Target, a CBS domain-containing protein from Cyanobacteriota: MMKAEEIMTTDVVTISGLATIAEAVELMKDKGLRALIVERRNDNDPYGIVTETDIIYKVAAYGKDPKEMRVYEIMTKPCIVVNPELGVEYVARLFANTRTRRAPVVKGKLLGIISISDILKKSDFVEKPKSNFELYCEENPSALEARIYDD
Starting binder, a minibinder of 87 residues: MTIFRLRRSPDSEDSAGSLFVNGDKAVLQNLDGRMFEVDLAPEVLAAVRELVRELGLEFDEFNPPSIPAEELAAILDELGAEVEPFR

Co-folded model of the target and the binder:
Amino acid sequence: MMKAEEIMTTDVVTISGLATIAEAVELMKDKGLRALIVERRNDNDPYGIVTETDIIYKVAAYGKDPKEMRVYEIMTKPCIVVNPELGVEYVARLFANTRTRRAPVVKGKLLGIISISDILKKSDFVEKPKSNFELYCEENPSALEARIYDD
Amino acid sequence: MTIFRLRRSPDSEDSAGSLFVNGDKAVLQNLDGRMFEVDLAPEVLAAVRELVRELGLEFDEFNPPSIPAEELAAILDELGAEVEPFR
């Protein structure tokens, strides 16, 4: 099974927790993104995440002014993170257990972002259909070798 | 989902990691995403909640309670909570 670093998106976009929600929305629109990673304050601080869902549910739904609210007021921090060496099947389990759709990939520093879409589109979690020749060889592993021995 | 921040010591704001709880399942992570599944029996979760209360903290979706990592470790060890690495 592939590892998180093999299917992650490396062009990750971050934002300050002190940015306004209006600035976050503009950045999401400009980059075509549904989530932004919120920068940590230092190496001993966790990352956060802010999503389009957070903004709609926590700001728009209550008529709050996005120019007067800041990312830190609605973000999830700490957010779930993924180690780049984690197998994709375990990323999927992590996401299921925590109901997470995306997470930063981190080791010492931010390396990328991985999402359920990345897993769906870029991994081989659905075992590739074996070729007809491969299936034949597996169904007849003894076609050549085992007959020689068992004979 | 309930989140607990884990600080390195009682008087430090530095993070040792995080505990993420969804129902009876929990994931413990360090800052580099190394992680462990934790099977939170009701008595273990109750002890963690009592620790939060004893520290004068409240649950807040936007500002998760911060507890000392060694206190969580002590609870898990004393109550025999299973902690298994994610591969």
């Amino acid at each position: 099974m592939m590892k998180a670093e093999e299917i992650m998106t490396t062009d990750v976009v971050t934002i300050s927790g002190l940015a306004t929600i209006a600035e976050a929305v503009e950045l999401m629109k400009d980059k075509g993104l549904r989530a932004l990673i919120v920068e940590r304050r230092n190496d001993n601080d966790p990352y956060g995440i802010v999503t389009e869902t957070d903004i709609i549910y926590k700001v728009a739904a209550y008529g709050k002014d996005p120019k007067e609210m800041r990312v830190y007021e609605i973000m999830t921090k700490p957010c779930i993170v993924v180690n780049p060496e984690l197998g994709v099947e375990y990323v999927a389990r992590l996401f299921a257990n925590t109901r997470t759709r995306r997470a930063p990939v981190v080791k010492g520093k931010l390396l990328g972002i991985i999402s359920i879409s990345d897993i769906l589109k870029k991994s081989d979690f659905v075992e590739k259909p074996k070729s007809n020749f491969e299936l034949y060889c597996e169904e007849n592993p003894s076609a050549l070798e085992a007959r020689i021995y068992d004979d | 989902m309930t989140i607990f921040r884990l600080r390195r010591s009682p008087d430090s704001e530095d993070s040792a990691g995080s505990l993420f709880v969804n129902g009876d399942k929990a994931v413990l992570q360090n800052l580099d995403g190394r992680m462990f599944e934790v099977d939170l029996a009701p008595e273990v979760l109750a002890a963690v909640r009592e620790l939060v209360r004893e520290l004068g903290l409240e649950f807040d979706e936007f500002n998760p309670p911060s507890i000392p990592a060694e206190e969580l470790a002590a609870i898990l060890d004393e109550l025999g909570a299973e902690v298994e690495p994610f591969r």
Every structure and every outcome described here is computed by a model, and no experiment has checked any of them.

Q: The starting design is the first baseline. Two changes are made together: F62K, in a loop, and E78R, in helix 2. What happens to predicted binding?

A: It is improved, and the pair becomes the new baseline. Binder Phe62 packs against the target's Lys58 and Ile74; Lys62 gives that up and sits only loosely near the target's Glu73. Residue 78 has no steady contact before or after, and binder Phe86 loses its packing on the target's Tyr90. Lysine's positive charge probably suits a spot beside an acidic residue better than a bare aromatic ring does, but the two changes are not separated here.

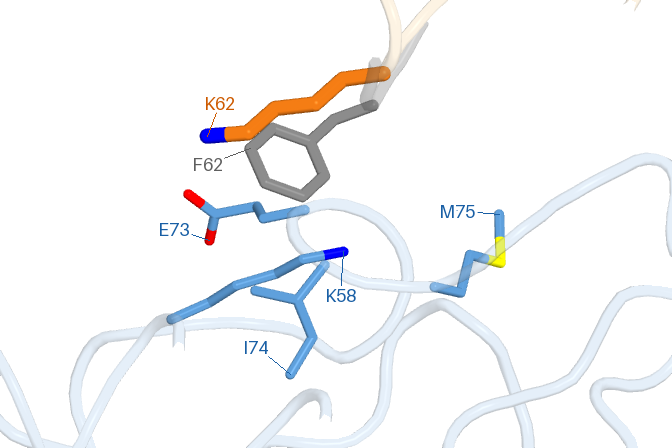
Close-up of F62K, with old Phe62 in gray, new Lys62 in orange and the target's Lys58, Glu73, Ile74 and Met75 in blue. The close-ups each come from a single predicted structure, whose polar contacts are dashed; a bond that most other predictions lack is treated as absent in the text.

Q: Next comes R5Q, in strand 1 of the binder. Does losing this positive charge matter?

A: Predicted binding is unchanged, so the baseline stays as it is. Arg5 packs on the target's Pro78, and Gln5 does the same. Elsewhere, binder Lys25 loses its packing on the target's Asn97, at no visible cost. Packing on a proline needs no charge, which may be why the shorter, neutral side chain serves equally well.

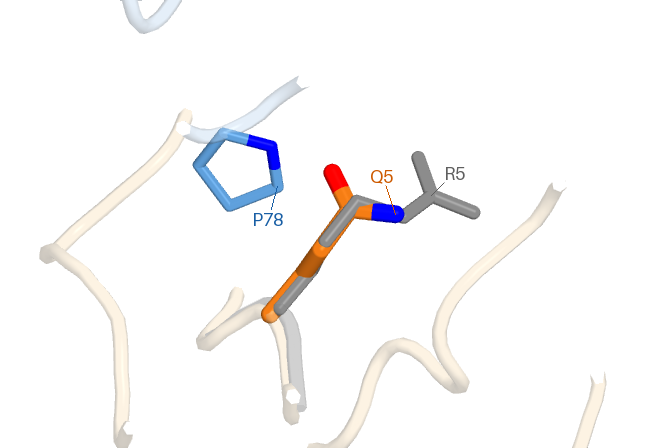
Close-up of R5Q beside the target's Pro78.

Q: Two aromatic changes are now paired: F20W in strand 2 and R87Y in the loop at the binder's C-terminal end. How does the pair fare?

A: There is a large predicted loss, and neither change is kept. Phe20 packs on the target's Pro78, Cys79 and Ile80; Trp20 keeps the last two, swaps Pro78 for Thr98, and the whole binder shifts its pose. Residue 87 moves from the target's Tyr90 to Glu85. Binder Ile3 and Ser18 also lose their packing on Pro78, and Lys25 its packing on Asn97. Tryptophan's larger size may be hard to fit here, though the step cannot say which change does the harm.

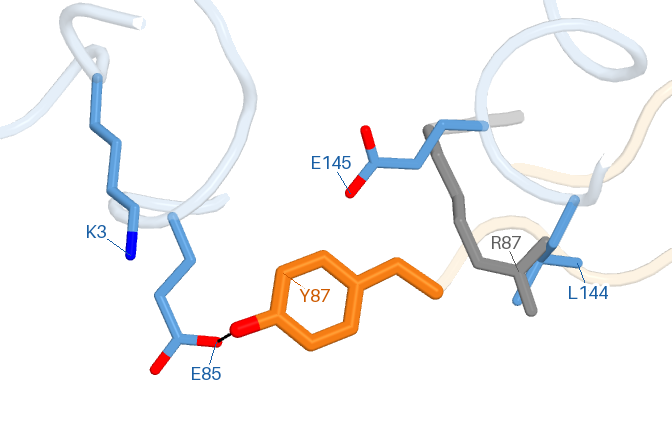
Close-up of R87Y, with the old binder laid onto the new pose and the target's Lys3, Glu85, Leu144 and Glu145 drawn.

Q: Two loop positions change at once: L40K and F86L. Is the result a better or a poorer predicted binder?

A: It is a better one, and both changes join the baseline. Residue 40 has no steady contact with the target either way. Phe86 packs on the target's Arg93 and Leu94, whereas Leu86 packs on Tyr90, and binder Arg87 gives up its own packing on Tyr90. The contacts are exchanged rather than added, so they don't explain the gain, and it can't be assigned to either change.

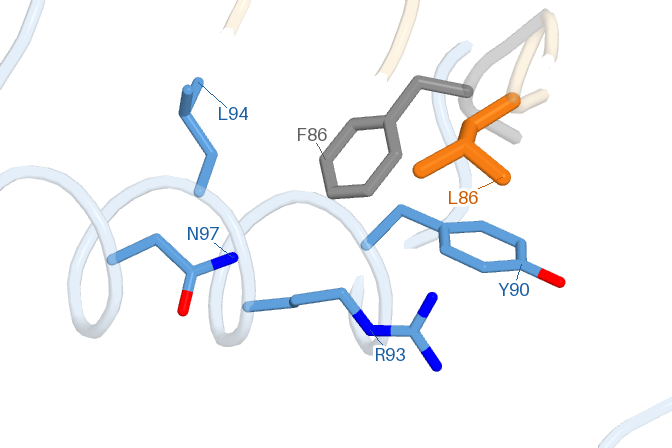
Close-up of F86L, with the target's Tyr90, Arg93, Leu94 and Asn97.

Q: I3F replaces one nonpolar side chain with a bulkier one in strand 1. What does the model expect?

A: Predicted affinity is far lower, so Ile3 remains. In the baseline it packs on the target's Pro78; with Phe3 the model cannot place the residue with confidence. The likely reason is size: an aromatic ring needs more room than isoleucine does.

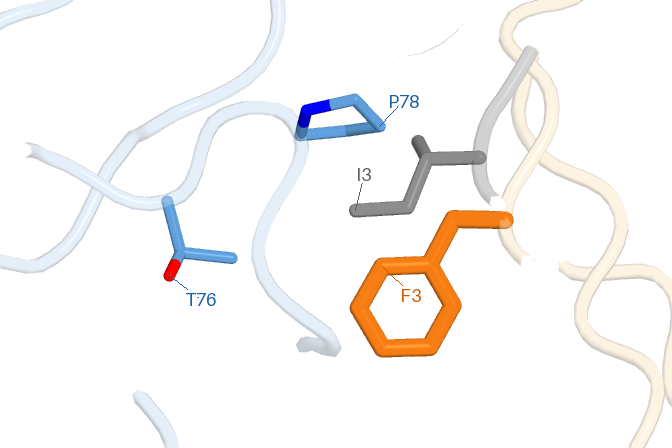
Close-up of I3F, with the target's Thr76 and Pro78.

Q: M35H puts a polar ring in place of a flexible nonpolar chain in strand 4. Does binding gain or lose?

A: The step brings a predicted gain, and His35 enters the baseline. Met35 packs on the target's Leu94. His35 keeps that packing and adds a side-chain hydrogen bond to the backbone of the target's Val81. Nearby, binder Gln29 gains a hydrogen bond to the backbone of Cys79 and packing on Ile80, and Arg87 packs on Tyr90 again. Histidine can both pack and hydrogen-bond, which methionine does poorly, and that probably accounts for the gain.

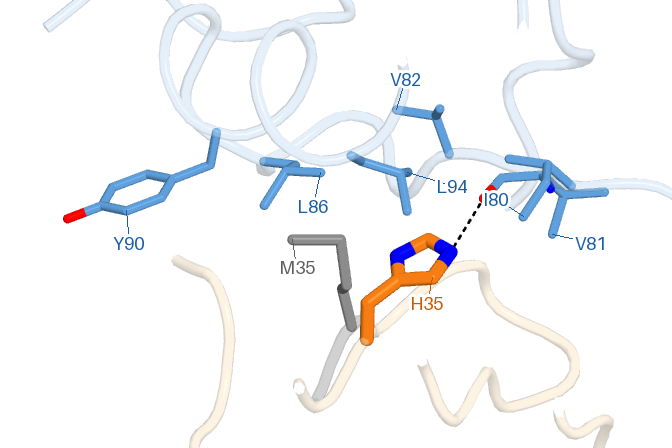
Close-up of M35H, with the target's Ile80, Val81, Val82, Leu86, Tyr90 and Leu94.

Q: R34N, also in strand 4, trades a long charged side chain for a short polar one. What follows?

A: By the model, the design is neither more nor less likely to bind, and the baseline keeps Arg34. That arginine packs on the target's Asn83 and forms a salt bridge with Glu85, but lies near the like-charged Lys107. Asn34 loses the salt bridge, still packs on Asn83 and hydrogen-bonds to it. The new hydrogen bond may make up for the lost charge pairing.

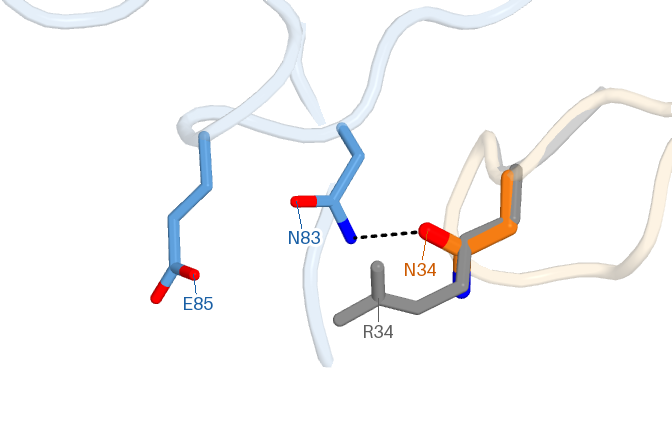
Close-up of R34N, with the target's Asn83 and Glu85.

Q: K25Q, in strand 3, is combined with R34S. Where does this pair land?

A: Predicted affinity is lower, and the baseline stands. Gln25 still packs on the target's Asn97 and adds a hydrogen bond to it. Ser34, however, has no steady contact, so the packing on Asn83 and the salt bridge with Glu85 both go. Binder Leu31 also loses Pro46, and Asp32 loses Lys107 and Gly108. Serine is probably too small to replace arginine's contacts, but the pair is only tested together.

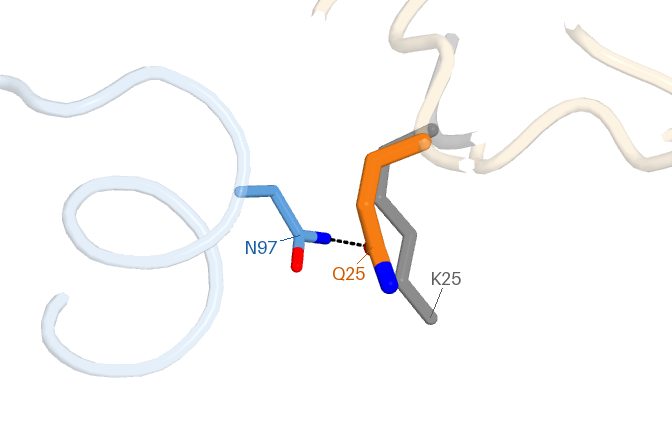
Close-up of K25Q beside the target's Asn97.

Q: Residue 62 changes again, this time by K62Y. Does an aromatic ring help in this loop?

A: No: this is a poorer predicted binder, and Lys62 is retained. Tyr62 packs on the target's Glu73 more firmly than the lysine, which only grazes it. More contact does not bring better predicted binding here, perhaps because tyrosine lacks the positive charge that suits an acidic neighbour.

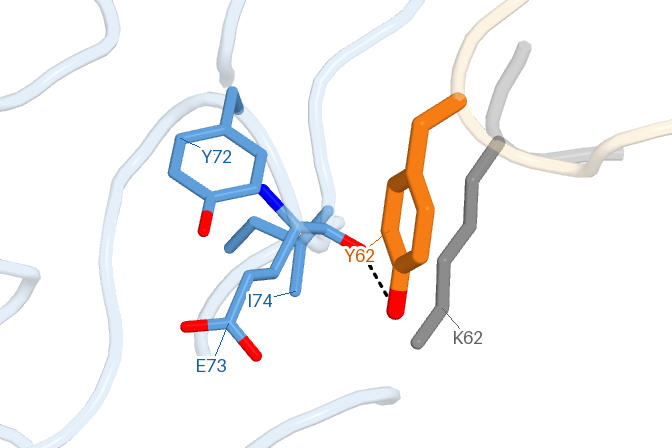
Close-up of K62Y, with the target's Tyr72, Glu73 and Ile74.

Q: M1F, at the start of strand 1, is paired with R87H at the far end of the chain. What is the outcome?

A: A large predicted loss, so both changes are dropped. Phe1 still packs on the target's Thr98 and adds Asn97. His87 keeps a backbone-to-backbone hydrogen bond with the target's Gly87 but no longer packs on Tyr90. Binder Phe20, Asn22 and Val27 lose contacts with Pro78, Asn97 and Leu94 in turn. Phenylalanine's bulk may disturb its neighbours, yet nothing here separates the two changes.

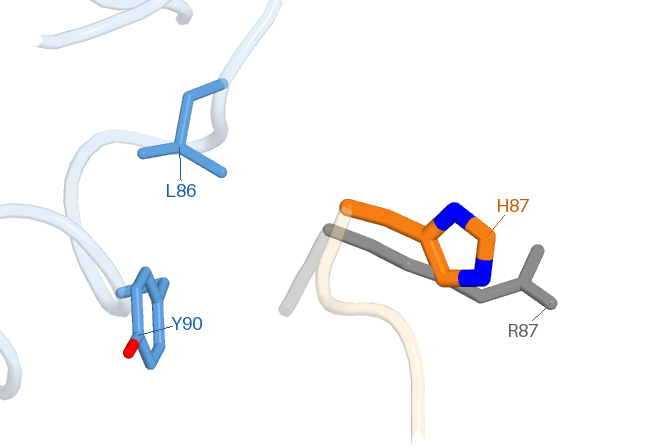
Close-up of R87H, with the target's Leu86 and Tyr90.

Q: R5Q returns, now on the updated baseline. Does the different background alter its effect?

A: Predicted affinity again stays level, and Arg5 is left in place. Both side chains pack on the target's Pro78. Arg5 also sits near the like-charged Arg41, and glutamine removes that clash of charges, apparently without much consequence.

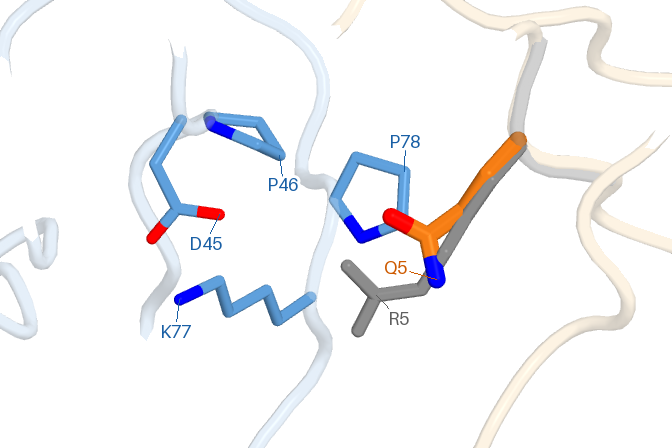
Close-up of R5Q on the updated baseline, with the target's Asp45, Pro46, Lys77 and Pro78.

Q: R87M is tested alone. Is the arginine's charge needed at this position?

A: Apparently not: the model sees no real difference, and the baseline is kept. Met87 holds both of the arginine's contacts, the backbone-to-backbone hydrogen bond with the target's Gly87 and the packing on Tyr90. A long side chain able to cover the tyrosine may be enough.

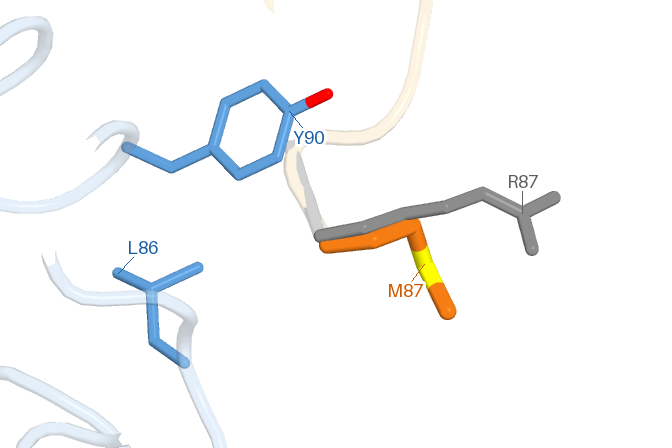
Close-up of R87M, with the target's Leu86 and Tyr90.

Q: K25L and Q29F make two neighbouring polar positions in strand 3 nonpolar. How does the model respond?

A: The design is far less likely to bind, by the model, and the baseline is untouched. Lys25 packs on the target's Asn97, while Gln29 hydrogen-bonds to the backbone of Cys79 and Val81 and packs on Ile80 and Val81. Neither replacement can be placed with confidence. Phenylalanine cannot make glutamine's side-chain hydrogen bonds, a plausible part of the loss, but the two changes share the blame.

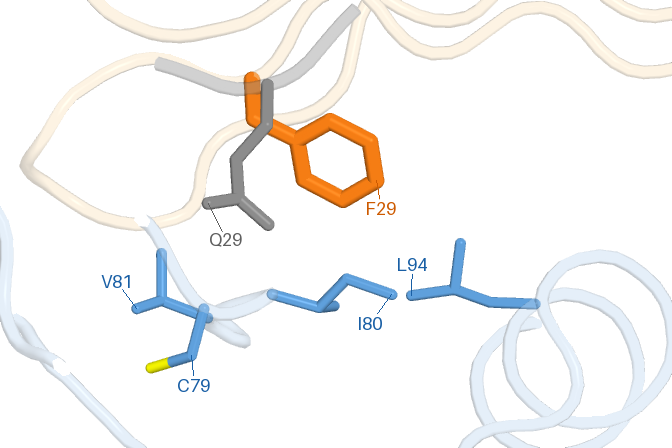
Close-up of Q29F, with the target's Cys79, Ile80, Val81 and Leu94.

Q: Q29M is joined by L86R. Does a slimmer nonpolar side chain at 29 do well in this pair?

A: The pair is a much poorer predicted binder, and it is not adopted. Met29 still packs on the target's Ile80 and Val81 but loses both hydrogen bonds to the backbone. Arg86 still packs on Tyr90. Binder Glu37 loses its salt bridge with Arg93, and Arg87 loses both of its contacts. Methionine's lack of hydrogen bonding is a likely contributor, though L86R may matter as much.

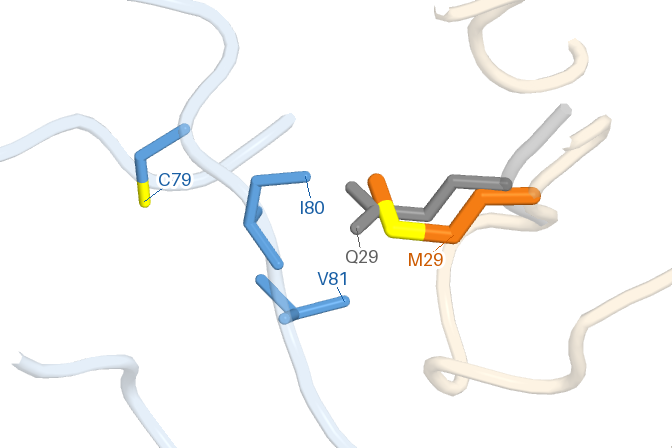
Close-up of Q29M, with the target's Cys79, Ile80 and Val81.

Q: G33A adds a single methyl group in strand 4. Is that enough to register?

A: Yes, predicted affinity is higher, and Ala33 becomes part of the baseline. Gly33 offers only a backbone-to-backbone hydrogen bond with the target's Asn83. Ala33 keeps it and packs on Val81, Val82 and Asn83. Binder Asp14, Ser15 and Leu31 lose contacts with Asn44, so the gain is not free. The small nonpolar methyl group probably suits the valines.

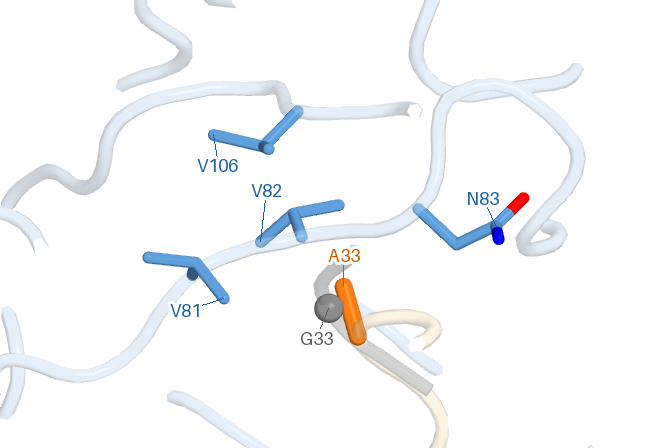
Close-up of G33A, with the target's Val81, Val82, Asn83 and Val106.

Q: H35I and P85E, in strands 4 and 6, are made together. What becomes of binding?

A: It is reduced, by prediction, and the baseline holds. Ile35 still packs on the target's Leu94 but loses the hydrogen bond to the backbone of Val81. Residue 85 has no steady contact in either form. Gln29 also loses its packing on Val81, and Asp32 its backbone hydrogen bond to Asn83. Isoleucine's side chain cannot hydrogen-bond, which probably counts against it, though P85E is not ruled out.

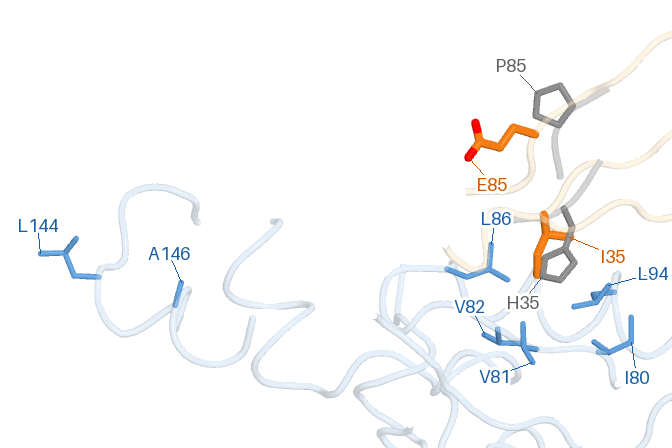
Close-up of H35I and P85E, with the target's Ile80, Val81, Val82, Leu86, Leu94, Leu144 and Ala146.

The best design overall is the baseline that G33A completes, carrying F62K, E78R, L40K, F86L, M35H and G33A; its predicted affinity is far higher than the starting design's: MTIFRLRRSPDSEDSAGSLFVNGDKAVLQNLDARHFEVDKAPEVLAAVRELVRELGLEFDEKNPPSIPAEELAAILDRLGAEVEPLR

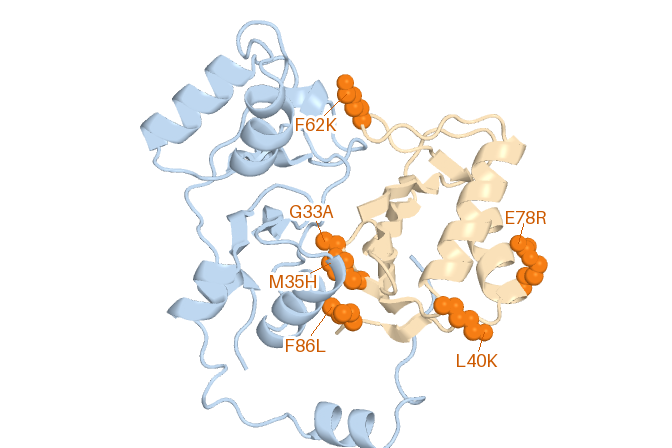
The whole final complex, with the target in pale blue, the binder in pale orange and the side chains that differ from the start as orange spheres.

Q: What, then, does this target want from a binder?

A: The predictions favor strands that follow the target's stretch from Pro78 to Asn83, with side chains that pack and also hydrogen-bond to its backbone. Histidine at 35 does both and beats methionine; glutamine at 29 does both, and its nonpolar replacements appear only in losing pairs. Alanine at 33 beats glycine. Against Pro78, isoleucine at 3 is favored over phenylalanine, and Phe20 is best left alone, while position 5 accepts arginine or glutamine. Near Glu73, lysine at 62 is favored over tyrosine. At 34, arginine or asparagine serves, whereas serine appears only in a losing pair. Around Tyr90, arginine or methionine works at 87, and leucine at 86 belongs to a winning pair. What to avoid is extra bulk at position 3 and, more tentatively, at 1 and 20, along with the loss of hydrogen-bonding side chains at 29 and 35.